Interviewer: What surface of the target does this minibinder cover?

Designer: It covers a face of spermidine N(1)-acetyltransferase made of helices bearing hydrophobic and acidic side chains, strands dotted with glutamates, and an aromatic stretch toward the C-terminus.

Interviewer: The target sequence is: MPSAHSVKLRPLEREDLRYVHQLDNNASVMRYWFEEPYEAFVELSDLYDKHIHDQSERRFVVECDGEKAGLVELVEINHVHRRAEFQIIISPEYQGKGLATRAAKLAMDYGFTVLNLYKLYLIVDKENEKAIHIYRKLGFSVEGELMHEFFINGQYRNAIRMCIFQHQYLAEHKTPGQTLLKPTAQ

The 65-residue starting binder is: SRQPISILTILSKIRRYLAGNENFGRKFGAIAKFFIRLMKKEGREFTSEEADRLINERIRELEAQ

Backbone model:
């Protein structure tokens, strides 16, 4: 059965910064790091304001039926080479409901059709088989392995870099009768 | 790239590098505080490569404790 939930992306606003801070799960740093909570939030807000016009980053709140359910990030946006890094975080209470896949599709659509990006890529722990499976179903392919990228519990772990290209996305989501613009071959 | 990255990108990098780590919250907090204090108190800015390097250095230091 299709989900009845309405899933949308909306641009991150300054008022969402407390939510972004809280996405660090139960172990939220600012709550346990013994600084004045107000002062720590003000410092974060001031630093955010410094880069508010930065065109190399785009952030969106994932909304599920009007409630904040996660964060989508496009970072390292290079407008000359038309590529960006993709990241998604779903709040724990919304996990296991297929929201990551739906939000990712909306983000890919934005990146490839609104920003006219050529390539989206991501980095994931090689051992994270569940995430890799999800990304493969979304059309991402492995383009490389980053040796000893993570240091976790005393051990180095490799990361996998995965990517998808605009022409692949458009071919999979083209409606009958539409003409695809041909991407520049690399 | 020589372009400084935002605090939000730095936090996202920390989160990614610490995924699956024991004591995630404590380690995230220590590293985030390190960057926030340098950026606010000293006016420092970081490129993506500088942030990656410093995050990994801090993770190794915290793991050695």
């Amino acid at each position: 059965m299709p989900s009845a939930h309405s899933v949308k992306l909306r641009p991150l606003e300054r008022e969402d910064l407390r939510y972004v801070h809280q996405l660090d799960n139960n172990a939220s740093v600012m709550r346990y790091w013994f600084e004045e909570p107000y002062e720590a939030f003000v410092e974060l807000s001031d630093l955010y304001d410094k880069h508010i016009h930065d065109q190399s980053e785009r952030r969106f709140v994932v909304e599920c039926d009007g409630e904040k359910a996660g964060l989508v990030e496009l970072v390292e946006i290079n407008h000359v080479h038309r590529r960006a890094e993709f990241q998604i975080i779903i709040s724990p209470e919304y996990q296991g409901k297929g929201l990551a896949t739906r939000a990712a599709k909306l983000a890919m659509d934005y990146g490839f059709t609104v920003l006219n990006l050529y390539k989206l890529y991501l980095i994931v722990d090689k051992e994270n088989e569940k995430a890799i499976h999800i990304y493969r179903k979304l059309g991402f392919s492995v383009e490389g392995e980053l040796m000893h990228e993570f240091f976790i519990n005393g051990q180095y772990r490799n990361a996998i870099r995965m990517c998808i290209f605009q022409h692949q996305y458009l071919a999979e989501h083209k409606t009958p009768g539409q003409t695809l613009l041909k991407p520049t071959a690399q | 790239s020589r372009q400084p990255i935002s605090i939000l990108t730095i936090l996202s990098k920390i989160r990614r590098y610490l995924a699956g780590n024991e004591n995630f919250g404590r380690k995230f907090g220590a590293i985030a505080k390190f960057f926030i204090r340098l950026m606010k108190k000293e006016g420092r800015e970081f490129t993506s490569e500088e942030a990656d390097r410093l995050i990994n250095e801090r993770i190794r230091e915290l793991e050695a404790q």

What evidence is there about binding?

Designer: The structures and binding outcomes are all computed predictions, with no measurements behind them.

Interviewer: How would binding shift if the binder took on arginine 60 to tryptophan?

Designer: It would probably not shift, so the starting design remains the running best. Both side chains, in helix 3, rest against the target's Phe151. Tryptophan adds a hydrogen bond to target Tyr156, while the binder's Glu63 loses one to the backbone of target Gly154.

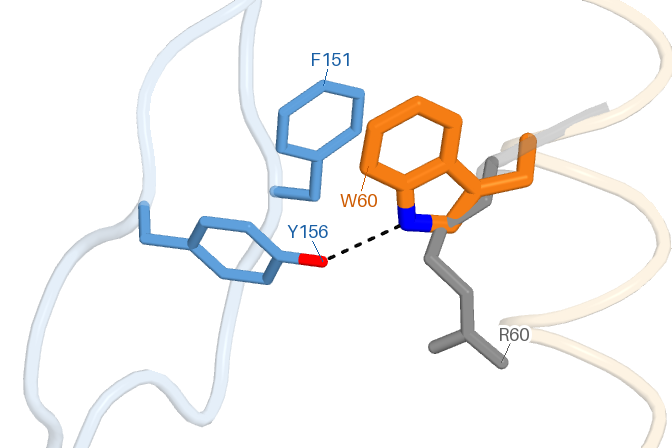
Arginine 60 to tryptophan, with the old side chain gray, the new one orange, and target Phe151 and Tyr156 blue. Dashes in these pictures mark polar contacts in a single prediction; only those that persist from model to model count as bonds in the text.

Interviewer: Any binding benefit from arginine 15 to tyrosine?

Designer: No predicted benefit, no harm. This helix 1 position keeps touching target Ile89 and trades its salt bridge with target Asp24 for packing, suggesting the charge is dispensable. Binder Ser48 also loses its hydrogen bond to target Glu76.

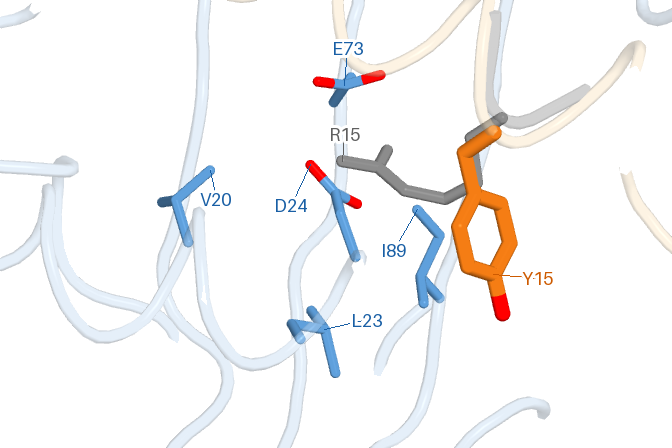
Arginine 15 to tyrosine, near target Asp24 and Ile89.

Interviewer: Is binding lower or higher after leucine 8 to proline?

Designer: Far lower, by prediction. Leucine, in helix 1, nestles against the target's Leu17, Tyr48 and Arg59. The variant cannot be placed reliably on the target, so its contacts are unknown. Proline lacks a backbone amide hydrogen and may distort the helix as well as sacrificing that packing.

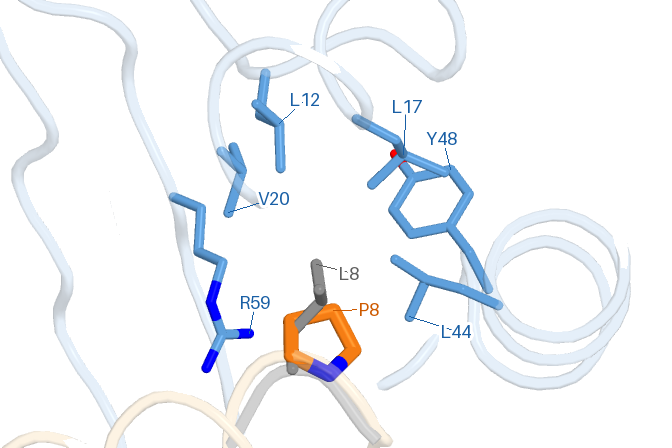
Leucine 8 to proline, among target Leu17, Tyr48 and Arg59.

Interviewer: How would binding shift with tyrosine 17 to histidine?

Designer: It would probably strengthen, and this variant becomes the running best. The smaller ring, in helix 1, stays against target Phe150 but gives up tyrosine's packing and hydrogen bond with target Glu149. Meanwhile, binder Asn56 gains contact with Phe150 and a hydrogen bond to the Glu149 backbone, and binder Ser1 replaces Ser48 in bonding to target Glu76. The gain may be indirect, with histidine leaving room for helix 3 to settle.

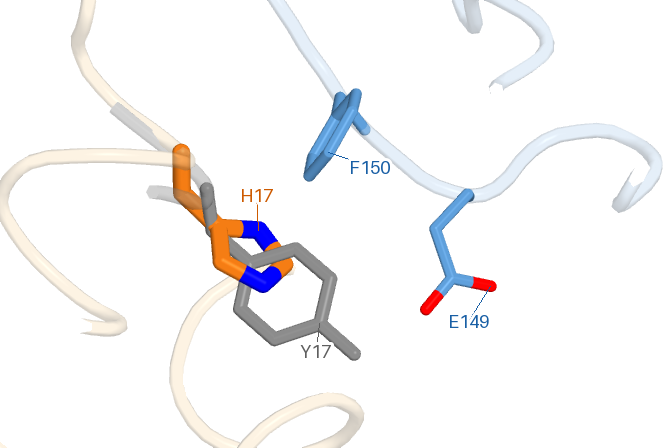
Tyrosine 17 to histidine, beside target Glu149 and Phe150.

Interviewer: Any benefit from asparagine 21 to serine?

Designer: Yes, a predicted benefit, and it joins His17 in the running best. In this binder loop, asparagine only grazes the target's Phe151, Ile152 and Asn153. Serine sits against Ile152, which the binder's Ile59 now reaches too. A shorter side chain plausibly lets the surfaces close together.

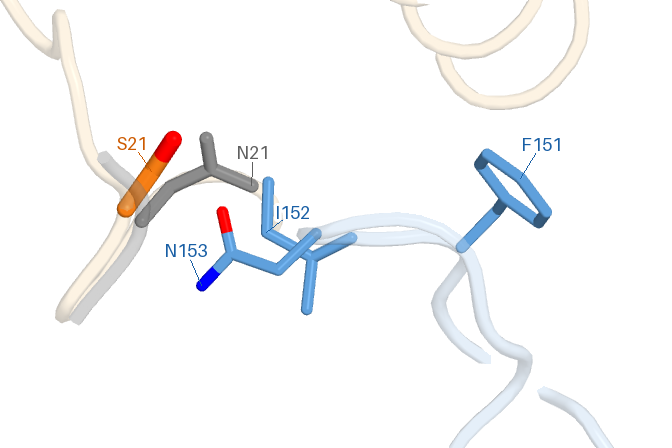
Asparagine 21 to serine, near target Phe151, Ile152 and Asn153.

Interviewer: Is binding lower or higher after arginine 60 to tyrosine?

Designer: Neither; it is predicted to be essentially the same, so arginine stays. In the running best, arginine lies against target Phe151 and hydrogen-bonds to target Tyr156. Tyrosine keeps only the packing, which every side chain tried here supplies.

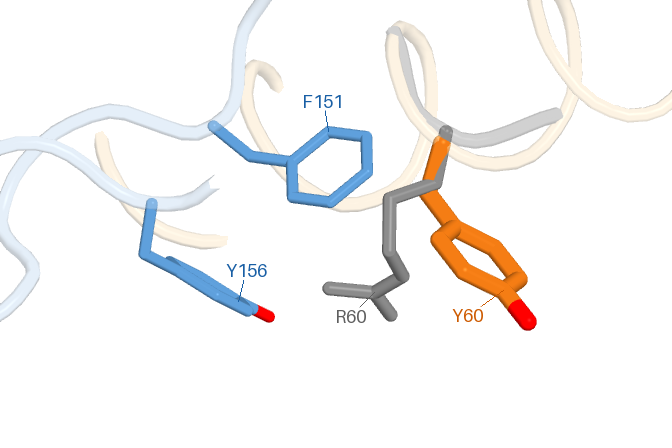
Arginine 60 to tyrosine, with target Phe151 and Tyr156.

Interviewer: How would binding respond to asparagine 56 to glycine?

Designer: It would likely weaken. From helix 3, asparagine hydrogen-bonds to the target backbone at Glu149 and Phe151 and leans on target Phe150 and Phe151. Glycine holds no lasting contact, and binder Ile59 parts from target Ile152. The amide seems to fasten this helix to the target strand, though glycine's flexibility could also loosen the helix itself.

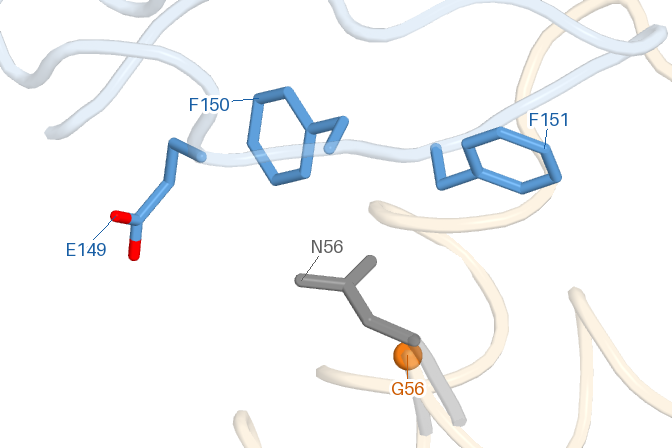
Asparagine 56 to glycine, alongside target Glu149, Phe150 and Phe151.

Interviewer: Any benefit from asparagine 23 to histidine?

Designer: Neither benefit nor harm is expected. Neither side chain engages the target consistently from this loop, which probably explains the indifference.

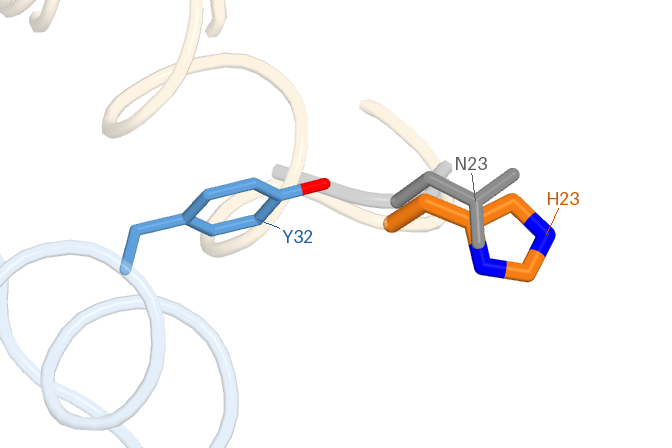
Asparagine 23 to histidine, shown with target Tyr32.

Interviewer: Is binding lower or higher after glutamate 22 to phenylalanine?

Designer: Essentially the same, as modelled. In the running best, this loop glutamate only brushes target Asn153. Phenylalanine packs against that residue and bonds to it through the binder's backbone, but the added contact brings no evident advantage.

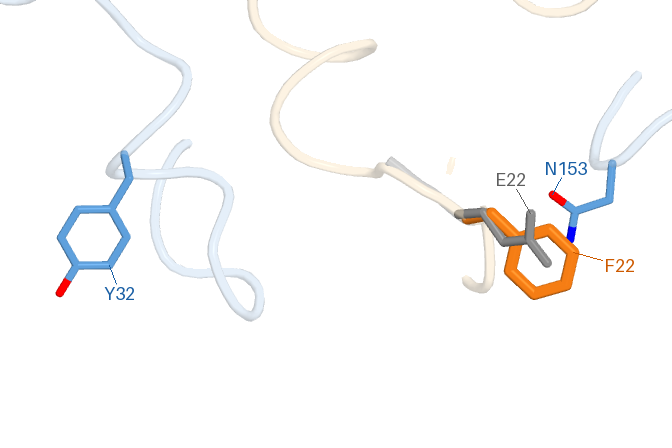
Glutamate 22 to phenylalanine, with target Tyr32 and Asn153.

Interviewer: How would binding shift with glutamate 63 to tryptophan?

Designer: It would likely weaken. Glutamate, late in helix 3, hydrogen-bonds to the target loop backbone at Asn153 and Gly154. Tryptophan lies across those residues and target Phe151 without the bonds, and binder Ser21 and Ile59 both lose touch with target Ile152. A carboxylate suits backbone amides, whereas the bulky ring may push neighbouring contacts apart.

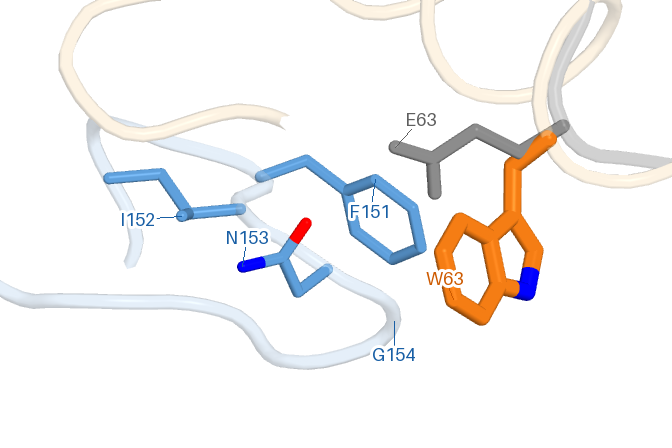
Glutamate 63 to tryptophan, near target Phe151, Ile152, Asn153 and Gly154.

Interviewer: Any benefit from phenylalanine 24 to methionine?

Designer: No benefit and no harm in the predictions. At this helix 2 position, phenylalanine skims target Asp24, and methionine skims target Asn26 and Val29. Both appear too peripheral to matter much.

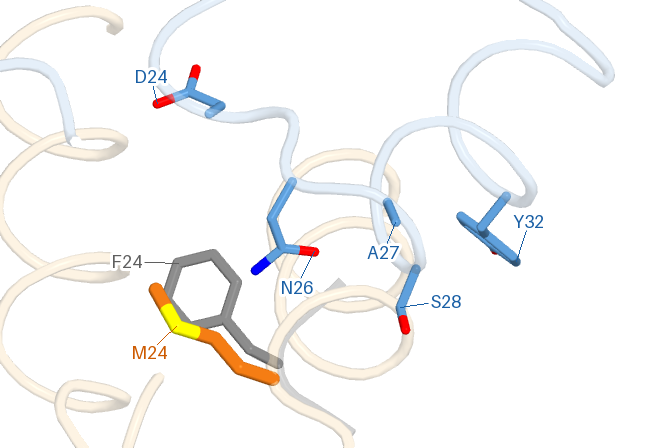
Phenylalanine 24 to methionine, near target Asp24 and Asn26.

Interviewer: Is binding lower or higher after leucine 8 to tyrosine?

Designer: Lower, as computed. Tyrosine retains leucine's partners and also reaches target Val20 and Leu44, while binder Thr9 gains contact with target Val75. The contacts alone don't explain the loss. The ring may crowd the pocket, or its hydroxyl may be costly to bury.

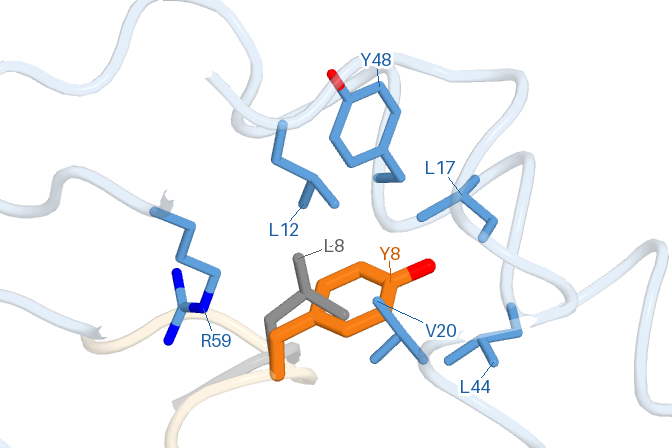
Leucine 8 to tyrosine, among target Leu17, Val20, Leu44, Tyr48 and Arg59.

Interviewer: How would binding shift with leucine 8 to alanine?

Designer: It would likely weaken greatly. Alanine still touches target Arg59 but falls short of target Leu17 and Tyr48, presumably leaving a hydrophobic hollow unfilled. A new hydrogen bond from the backbone of binder Gly25 to target Ser28 does not compensate.

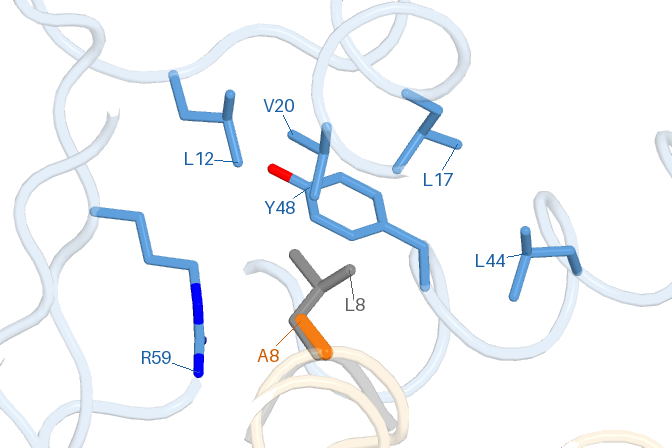
Leucine 8 to alanine, with target Leu17, Tyr48 and Arg59.

Interviewer: Any benefit from leucine 8 to phenylalanine?

Designer: None. It's a predicted liability. Like tyrosine, it adds target Val20 and Leu44 to leucine's contacts. It has no hydroxyl, so burying that group cannot be the whole explanation. Taken together, the variants suggest a pocket matched to leucine's size and branched shape.

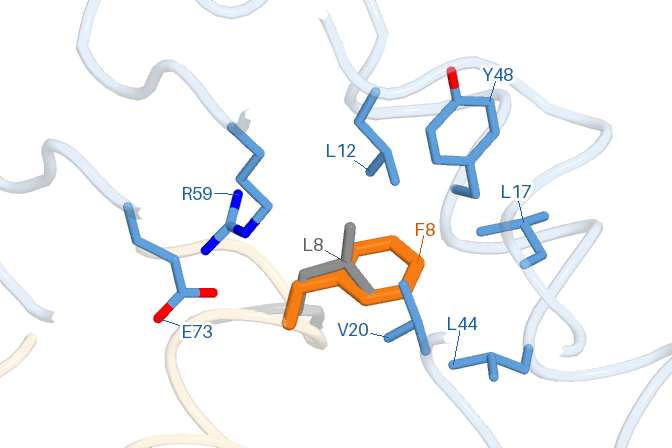
Leucine 8 to phenylalanine, among target Leu17, Val20, Leu44, Tyr48 and Arg59.

Interviewer: Is binding lower or higher after arginine 16 to lysine?

Designer: Neither; predicted binding is about level, and arginine stays. Both side chains reach from helix 1 to target Phe150. Lysine gives up the salt bridge with target Glu85 but hydrogen-bonds to the target's Gln87 and Ile123 backbone, apparently an even trade.

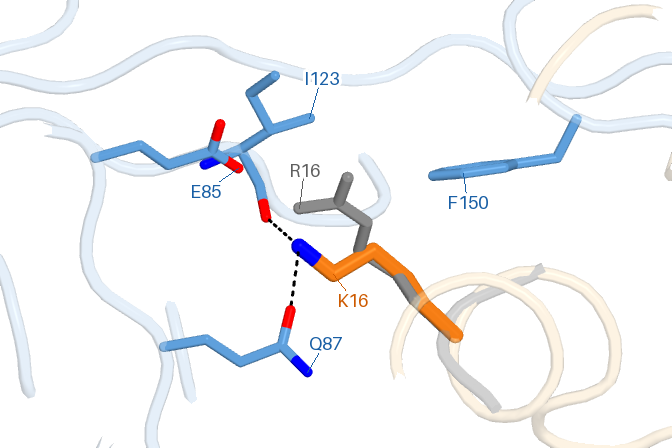
Arginine 16 to lysine, with target Glu85, Gln87, Ile123 and Phe150.

Interviewer: Which design is best overall?

Designer: The one carrying just tyrosine 17 to histidine and asparagine 21 to serine. It is predicted to bind far better than the start, with a confidently modelled interface. Its sequence is: SRQPISILTILSKIRRHLAGSENFGRKFGAIAKFFIRLMKKEGREFTSEEADRLINERIRELEAQ

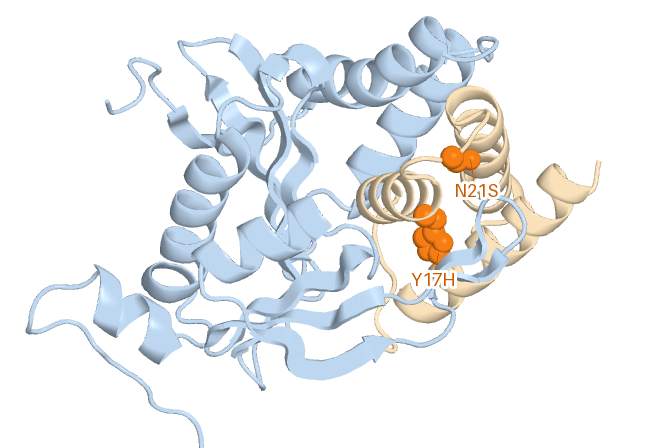
The final complex, with the target pale blue, the binder pale orange, and the side chains that differ from the start as orange spheres.

Interviewer: What does this target want from a binder?

Designer: The predictions favor leucine at binder position 8, against target Leu17, Tyr48 and Arg59. They also favor polar side chains that bond to the target backbone between Glu149 and Gly154, as binder Asn56 and Glu63 do, with the smaller His17 and Ser21 apparently allowing a closer fit there.

Binder positions 15, 16, 22, 23, 24 and 60 tolerate the edits tried. Binder Ile7, Leu11, Ile36 and Met39 cover the patch at target Leu44 and Leu47, while binder Ser6, Thr9 and Ser12 bond to target glutamates, though no variant tests their importance.

The predictions argue against proline, alanine or aromatic rings at binder position 8, glycine at 56, and tryptophan at 63. They favor a matching shape and preserved hydrogen bonds to the target backbone over simply touching more of the target.